Biochemist: The target is ribosomal RNA large subunit methyltransferase H, and the binder is a helical minibinder of 82 residues.

Target: MHLMLLAVGKTDSRHIEELTKLYADRLGHYLPFTLQIIPDIRRSSKLSPELQKQAEGVEILRLVAPTDRLVLFDERGRELSSKAFASYIERVMVSGERRMIFVIGGPYGFSDEVYARANDRVSLSQMTFSHQMVRLFAVEQLYRAQTILRGEPYHHE

Starting design: GFEELRQMHLEVIEAYIARLKAEGGDNENNLKNFRELRELVRNAETKDELKEFAEVLKIFIRGLPAPEELMKMFERLMKALQ

Folding the sequences together gives this model.
Amino acid sequence: MHLMLLAVGKTDSRHIEELTKLYADRLGHYLPFTLQIIPDIRRSSKLSPELQKQAEGVEILRLVAPTDRLVLFDERGRELSSKAFASYIERVMVSGERRMIFVIGGPYGFSDEVYARANDRVSLSQMTFSHQMVRLFAVEQLYRAQTILRGEPYHHE
Amino acid sequence: GFEELRQMHLEVIEAYIARLKAEGGDNENNLKNFRELRELVRNAETKDELKEFAEVLKIFIRGLPAPEELMKMFERLMKALQ
Repeated sequence: MHLMLLAVGKTDSRHIEELTKLYADRLGHYLPFTLQIIPDIRRSSKLSPELQKQAEGVEILRLVAPTDRLVLFDERGRELSSKAFASYIERVMVSGERRMIFVIGGPYGFSDEVYARANDRVSLSQMTFSHQMVRLFAVEQLYRAQTILRGEPYHHE
Repeated sequence: GFEELRQMHLEVIEAYIARLKAEGGDNENNLKNFRELRELVRNAETKDELKEFAEVLKIFIRGLPAPEELMKMFERLMKALQ
């Protein structure tokens, strides 16, 4: 199974970008993984939050095939332990699905069309984090899930 | 000039609106987005605003099939806005 993370918005911290790449490279040793950045729309005082969500949603859905499992990182999604998250990913892999896509949305959330297409929603935390940090945490949690599934000594209980 | 650029921008948007209307009723969300973008371009005051709105336009049209002539109109607009 190919694992993909889509993130809306550019990283403006070199250190966060480097750490994100470190974990993405580690994750790539376990399975095919792609991190793709969807450029955010430059905000002006005239663009509505709704129009920005719509444009971001078009970009997200353009990258999603009909057979993809689309999972949103969403504050209102299911909260999972690291072990439960690993088990969730394993169930999708065993089902024979070819590609699983996780998405981190823009500052205004997801469009209705993105929610309608989504197969699942998962919460990384009830706490609020910067967009760049959420991206890093998402990749680290995906890597951690793979270490759990393989019985490797990264995750400590 | 600016008014010429604004009119080129509006011409592309109006062509997409006309096409979406001709295709039928499953296009209501797209029509809403193009109409909102049209109002932004109608009220644009600077070339930088026209450039920003053209980037949004680019996103919306990527998701839509269009005749080659309409895509060429858009490409001319983007080149003129550089």

Where does the binder sit?

Structural biologist: Its second and third helices lie against a target loop running from Ile41 to Ser48 and the following helix, which presents Leu51, Gln54, Ala55 and Val58. All structures and binding effects here come from a computational assessment of the interface, not from measurement.

Biochemist: What does N33Q do to the starting design?

Structural biologist: Predicted affinity decreases. Asn33, in the binder's second helix, rests against target Leu51 and Gln54 and hydrogen-bonds to the latter. The longer glutamine keeps only the packing with Gln54, and binder Asn29 also loses its hydrogen bond to that residue.

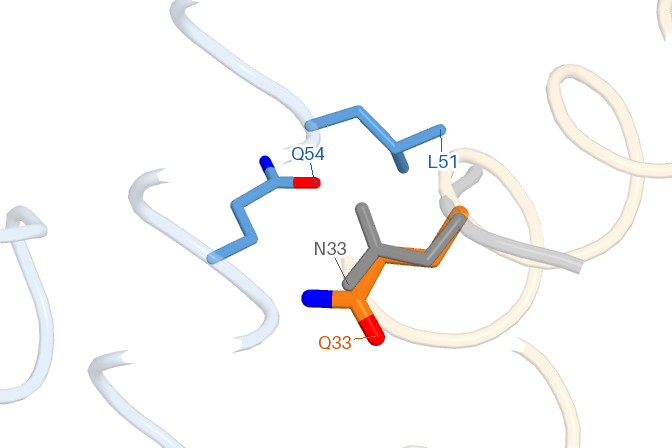
N33Q beside target Leu51 and Gln54, with the old side chain gray, the new one orange and target residues blue. Only one of the repeated predictions is pictured each time, with dashes for its possible hydrogen bonds; the text follows the consensus of the predictions, so the two can differ.

Biochemist: And F60Y, in the third helix?

Structural biologist: It is predicted to be severely damaging. Binder Phe60 nestles among target Leu51, Gln54, Ala55 and Val58, whereas the tyrosine candidate cannot be placed reliably. This mostly nonpolar patch may offer the added hydroxyl neither room nor a partner.

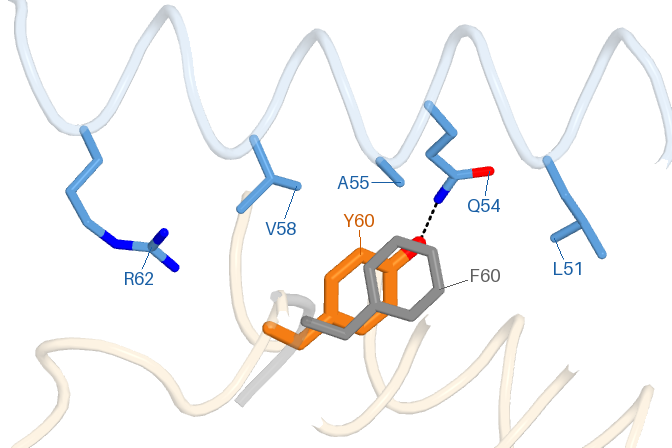
F60Y with target Leu51, Gln54, Ala55 and Val58.

Biochemist: How about E36M?

Structural biologist: Predicted affinity falls sharply. Glu36, on the binder's second helix, hydrogen-bonds to target Ser48 and touches Leu51. Methionine lies against target Glu50 and Leu51 but loses the bond, suggesting that nonpolar contact is a poor replacement for it.

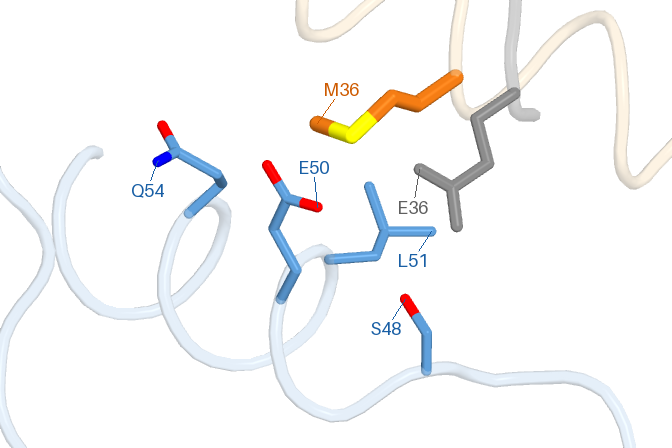
E36M with target Ser48, Glu50 and Leu51.

Biochemist: What happens with N33H?

Structural biologist: There is a large decrease in predicted affinity. Histidine still touches target Gln54, but loses asparagine's hydrogen bond and its contact with Leu51. Binder Asn29 also lets go of Gln54, and binder Leu40 and Phe53 leave target Lys46, so the ring may unsettle the wider interface.

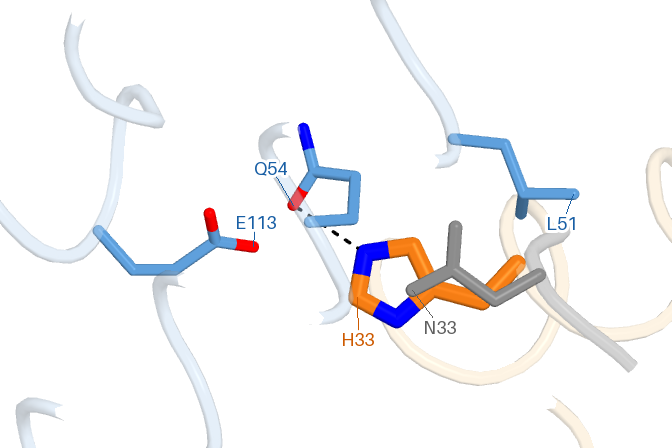
N33H with target Leu51, Gln54 and Glu113.

Biochemist: And N43L, at the end of the second helix?

Structural biologist: It is predicted to be tolerated, with no clear gain, so the starting sequence remains the working design. Either residue hydrogen-bonds to target Lys46 through its own backbone, which probably explains why the side chain matters little here.

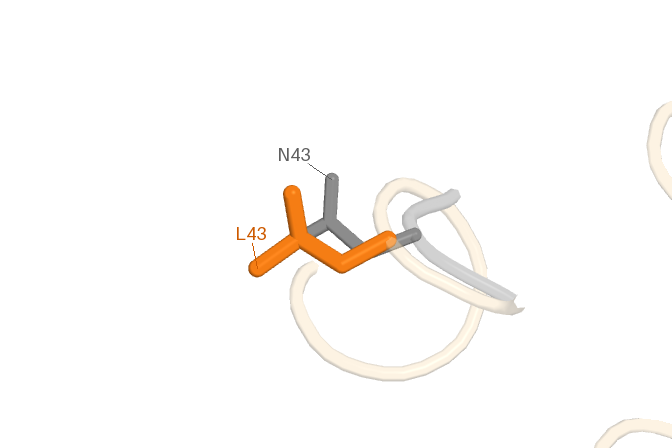
Close-up of N43L on the binder.

Biochemist: What about E36N, E49Y, E52Y and R62N together?

Structural biologist: Predicted affinity drops steeply, and no dependable pose emerges. In the working design, binder Glu36 and Glu52 hydrogen-bond to target Ser48 and Ser44, while binder Glu49 and Arg62 form salt bridges with target Lys46 and Glu59, respectively. Stripping out these charged partners plausibly hurts, but no single substitution can be blamed.

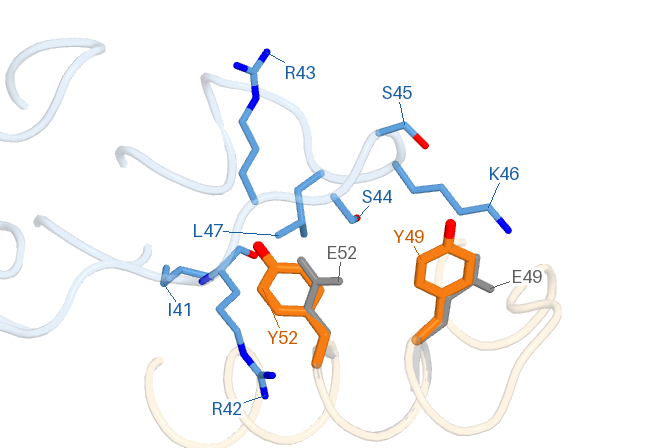
E52Y and E49Y beside the target loop from Ile41 to Leu47.

Biochemist: How does F34L fare?

Structural biologist: Predicted affinity increases, and this candidate becomes the working design. Position 34 is in the binder's second helix, but neither phenylalanine nor leucine makes lasting contact with the target, so the contacts do not explain the gain.

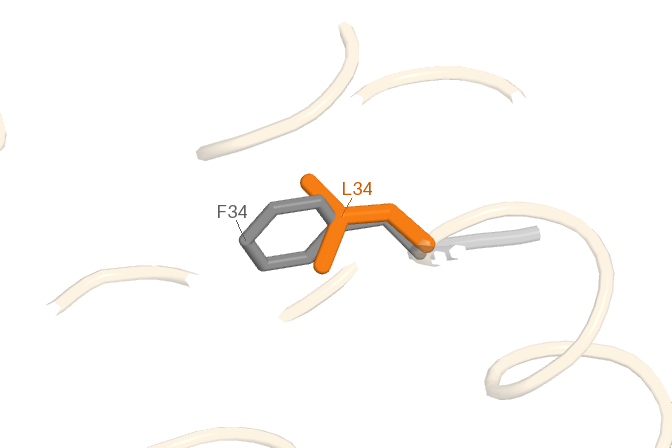
Close-up of F34L on the binder.

Biochemist: On that background, what do A44W, F53Q, I59Y and F60V do?

Structural biologist: The set is predicted to be highly damaging, leaving the binder's placement uncertain. Binder Ala44 only grazes target Lys46, but the others form the third helix's hydrophobic face: Phe53 meets the target loop, while Ile59 and Phe60 cover target Ala55 and Val58. Reshaping that face is a likely cause, though the individual effects cannot be separated.

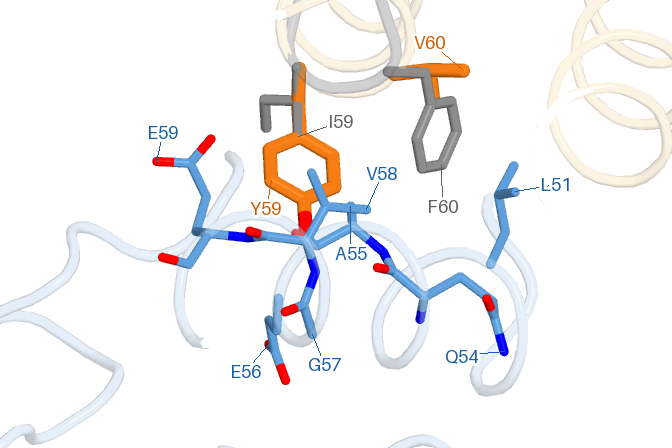
I59Y and F60V with target Leu51, Ala55, Val58 and Glu59.

Biochemist: And the combination E36K, N43W, E52N and R62Y?

Structural biologist: Predicted affinity decreases greatly, and the binder is modelled on a different surface. The original residues engage the target loop and adjoining helix. Now binder Lys36 pairs with target Glu140, close to the like-charged Arg144, binder Trp43 meets target Pro153 and Tyr154, and binder Asn52 bonds to target His15 and Glu18. Binder Tyr62 finds no stable partner. New contacts alone do not make a better design.

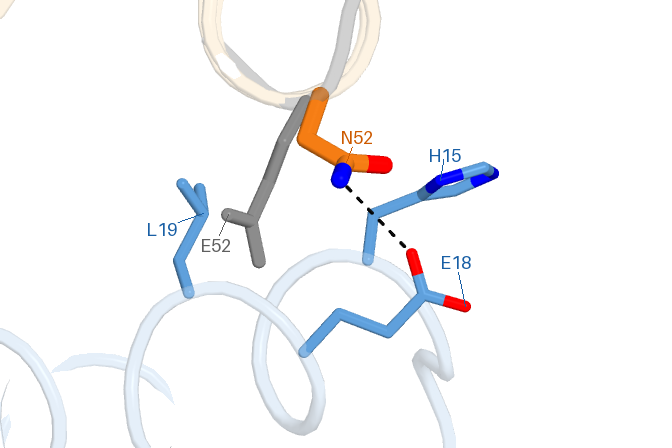
E52N with target His15, Glu18 and Leu19.

Biochemist: What comes of N29E, E36N, E45W and R62A?

Structural biologist: A large loss of predicted affinity, with no trustworthy pose. Binder Glu45 and Arg62 give up the charges that pair with target Lys46 and Glu59, and the partner of target Ser48 is shortened. Binder Asn29, which bonds to target Gln54 and Glu113, becomes an acid that Glu113 might repel. Any of these could contribute.

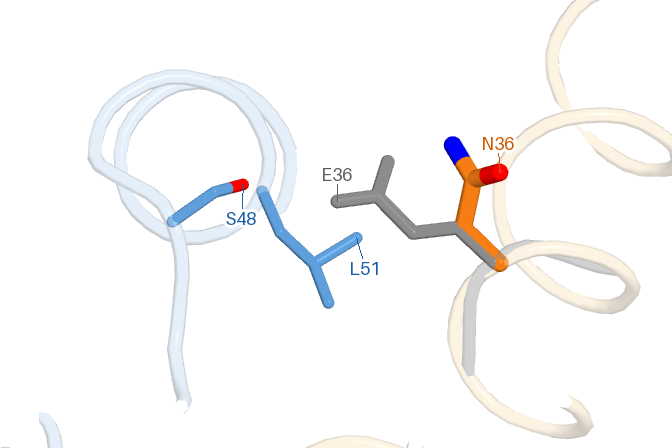
E36N with target Ser48 and Leu51.

Biochemist: What about R19Q, N33Q, R35Y and K51M together?

Structural biologist: They are predicted to be advantageous, and all four enter the working design. Only position 33 touches the target consistently. Glutamine keeps asparagine's packing against target Leu51 and Gln54, adds Glu50, and hydrogen-bonds to the Leu51 backbone instead of Gln54. Binder Asn30 replaces Asn29 in bonding to Gln54. Binder Val56 and Leu64 gain contact with target Leu51 and Val58, respectively, while binder Ile59 leaves target Glu59.

Since N33Q alone lowers predicted affinity in the starting design, its effect seems to depend on the surrounding sequence, and the credit belongs to the group.

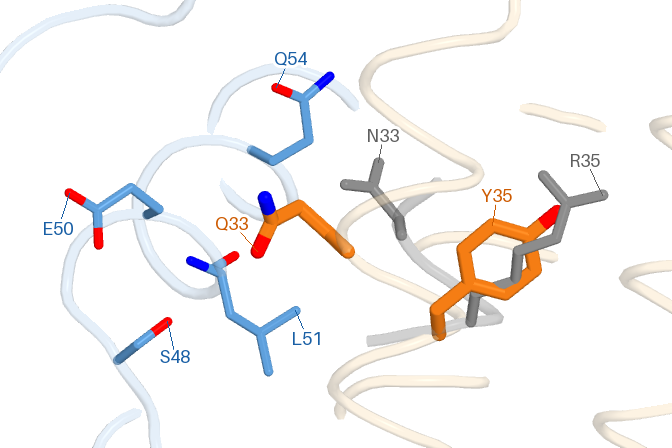
N33Q and R35Y with target Glu50, Leu51 and Gln54.

Biochemist: And T46D, in the loop between the binder's second and third helices?

Structural biologist: Predicted affinity declines steeply, although neither residue holds a contact with the target. Elsewhere, binder Asn30 loses its bond to target Gln54, and binder Gln33 loses target Glu50 and the bond to the Leu51 backbone. Contacts gained by binder Leu37, Asn43 and Ile59 apparently do not compensate. The loop may influence how the helices sit.

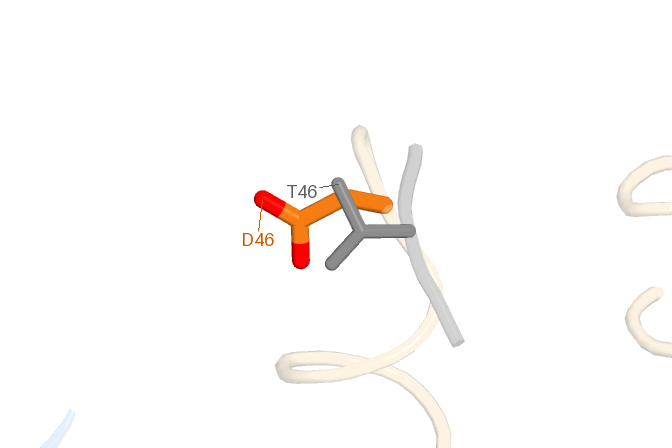
Close-up of T46D on the binder.

Biochemist: What does V56K do?

Structural biologist: It is predicted to be very damaging, and the complex has no convincing arrangement. Val56, on the binder's third helix, sits against target Leu47 and Leu51. Lysine would probably bury a charge between those leucines.

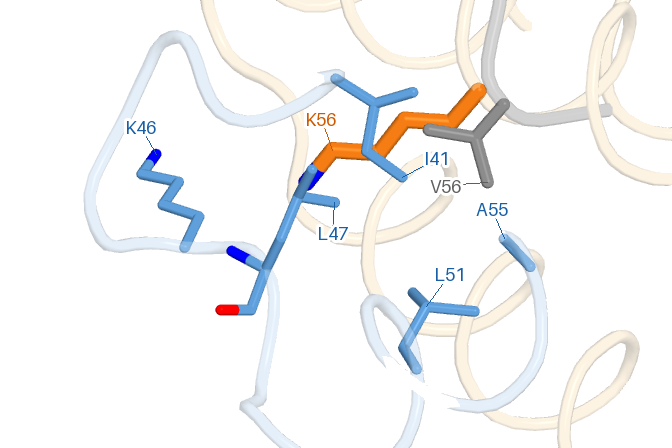
V56K with target Ile41, Leu47, Leu51 and Ala55.

Biochemist: And L70V, in the fourth helix?

Structural biologist: Predicted affinity rises, so Val70 joins the working design. Neither side chain engages the target steadily, and binder Glu36 stops touching target Leu51 while keeping its bond to Ser48. Nothing in those contacts accounts for the improvement.

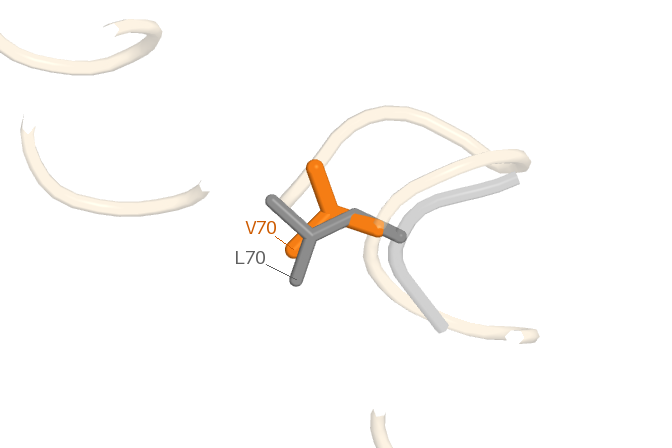
Close-up of L70V on the binder.

Biochemist: How does a candidate with E36F, L40A, F60L and L64S do?

Structural biologist: Its predicted affinity is far lower, and its pose is unresolved. Phenylalanine cannot make binder Glu36's hydrogen bond to target Ser48. The other substitutions shrink binder Leu40, which leans on target Lys46, and binder Phe60 and Leu64, which both meet target Val58. Polar and hydrophobic losses may both count.

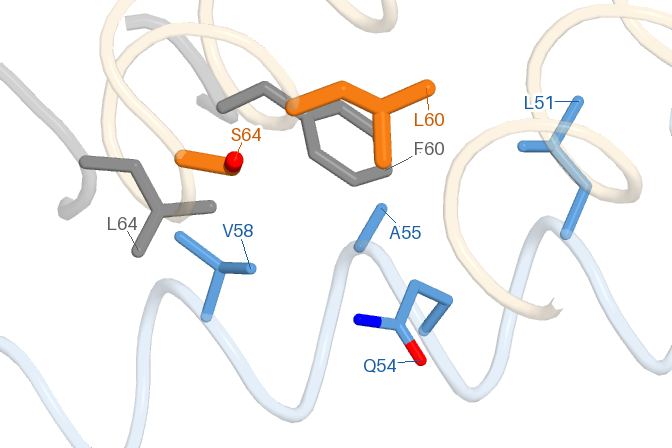
F60L and L64S with target Leu51, Gln54, Ala55 and Val58.

Biochemist: What about I59W?

Structural biologist: The substitution decreases predicted affinity. Binder Ile59 fits against target Ile41, Ala55 and Val58. Tryptophan keeps Ile41 and Ala55 and reaches target Ile38, Pro39, Glu56 and Glu59, but loses Val58. A compact fit seems to be worth more here than a broad reach.

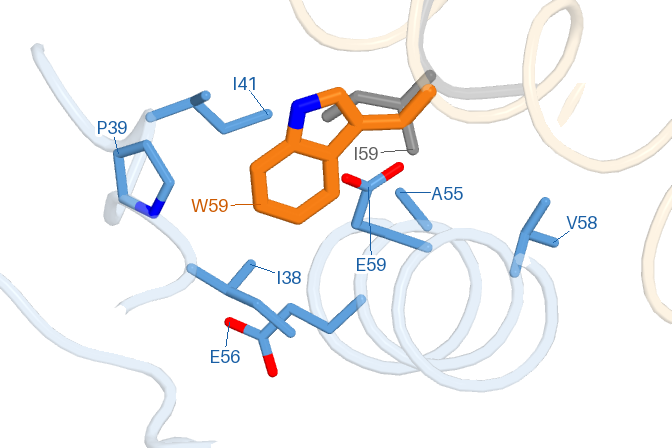
I59W with target Ile38, Pro39, Ile41, Ala55 and Val58.

Biochemist: And E49D?

Structural biologist: Predicted affinity is essentially unchanged, and the working design keeps Glu49. Either acid, near the start of the binder's third helix, lies against target Lys46 and forms a salt bridge with it, so charge appears to matter more than length.

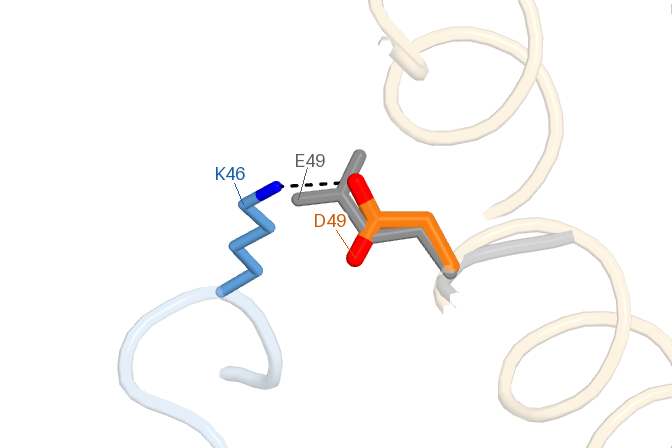
E49D with target Lys46.

Biochemist: Which design comes out best overall?

Structural biologist: The one carrying R19Q, N33Q, F34L, R35Y, K51M and L70V. Its predicted affinity is far above that of the starting design, and its interface is modelled with confidence.

Final design: GFEELRQMHLEVIEAYIAQLKAEGGDNENNLKQLYELRELVRNAETKDELMEFAEVLKIFIRGLPAPEEVMKMFERLMKALQ

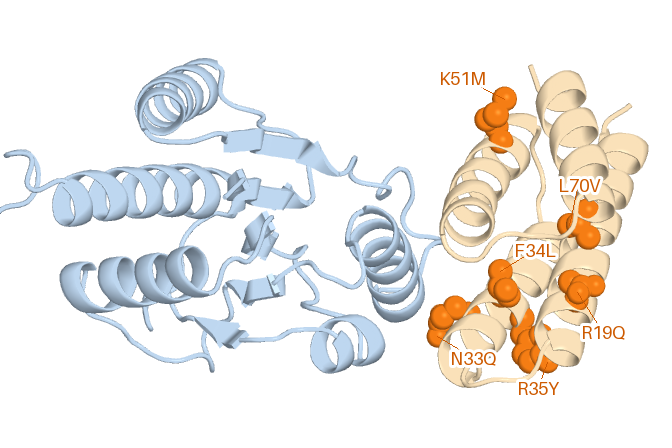
The final complex, with the target pale blue, the binder pale orange and side chains that differ from the start as orange spheres.

Biochemist: So what does this target want from a binder?

Structural biologist: The predictions favor a closely fitted hydrophobic face on the third helix. Binder Phe53 and Val56 cover target Leu47, binder Val56 and Phe60 cover target Leu51, and binder Ile59 and Phe60 share target Ala55 and Val58, with binder Leu64 alongside. They disfavor lysine at binder position 56, a bulky ring at 59 and an added hydroxyl at 60.

Around that face, they favor polar partners: binder Glu36 for target Ser48, binder Glu52 for target Ser44, and either acid at binder position 49 for target Lys46, though Glu52 is never varied alone. At binder position 33, they favor an amide that stays in touch with target Leu51, with a hydrogen bond to target Gln54 supplied from there or nearby. Glutamine does well there only in combination with other substitutions.

Histidine at binder position 33, methionine at 36, aspartate at 46 and replacing several interface residues at once are best avoided. Positions away from the interface also deserve attention, since the smaller hydrophobic side chains of binder Leu34 and Val70 each raise predicted affinity without any steady contact with the target.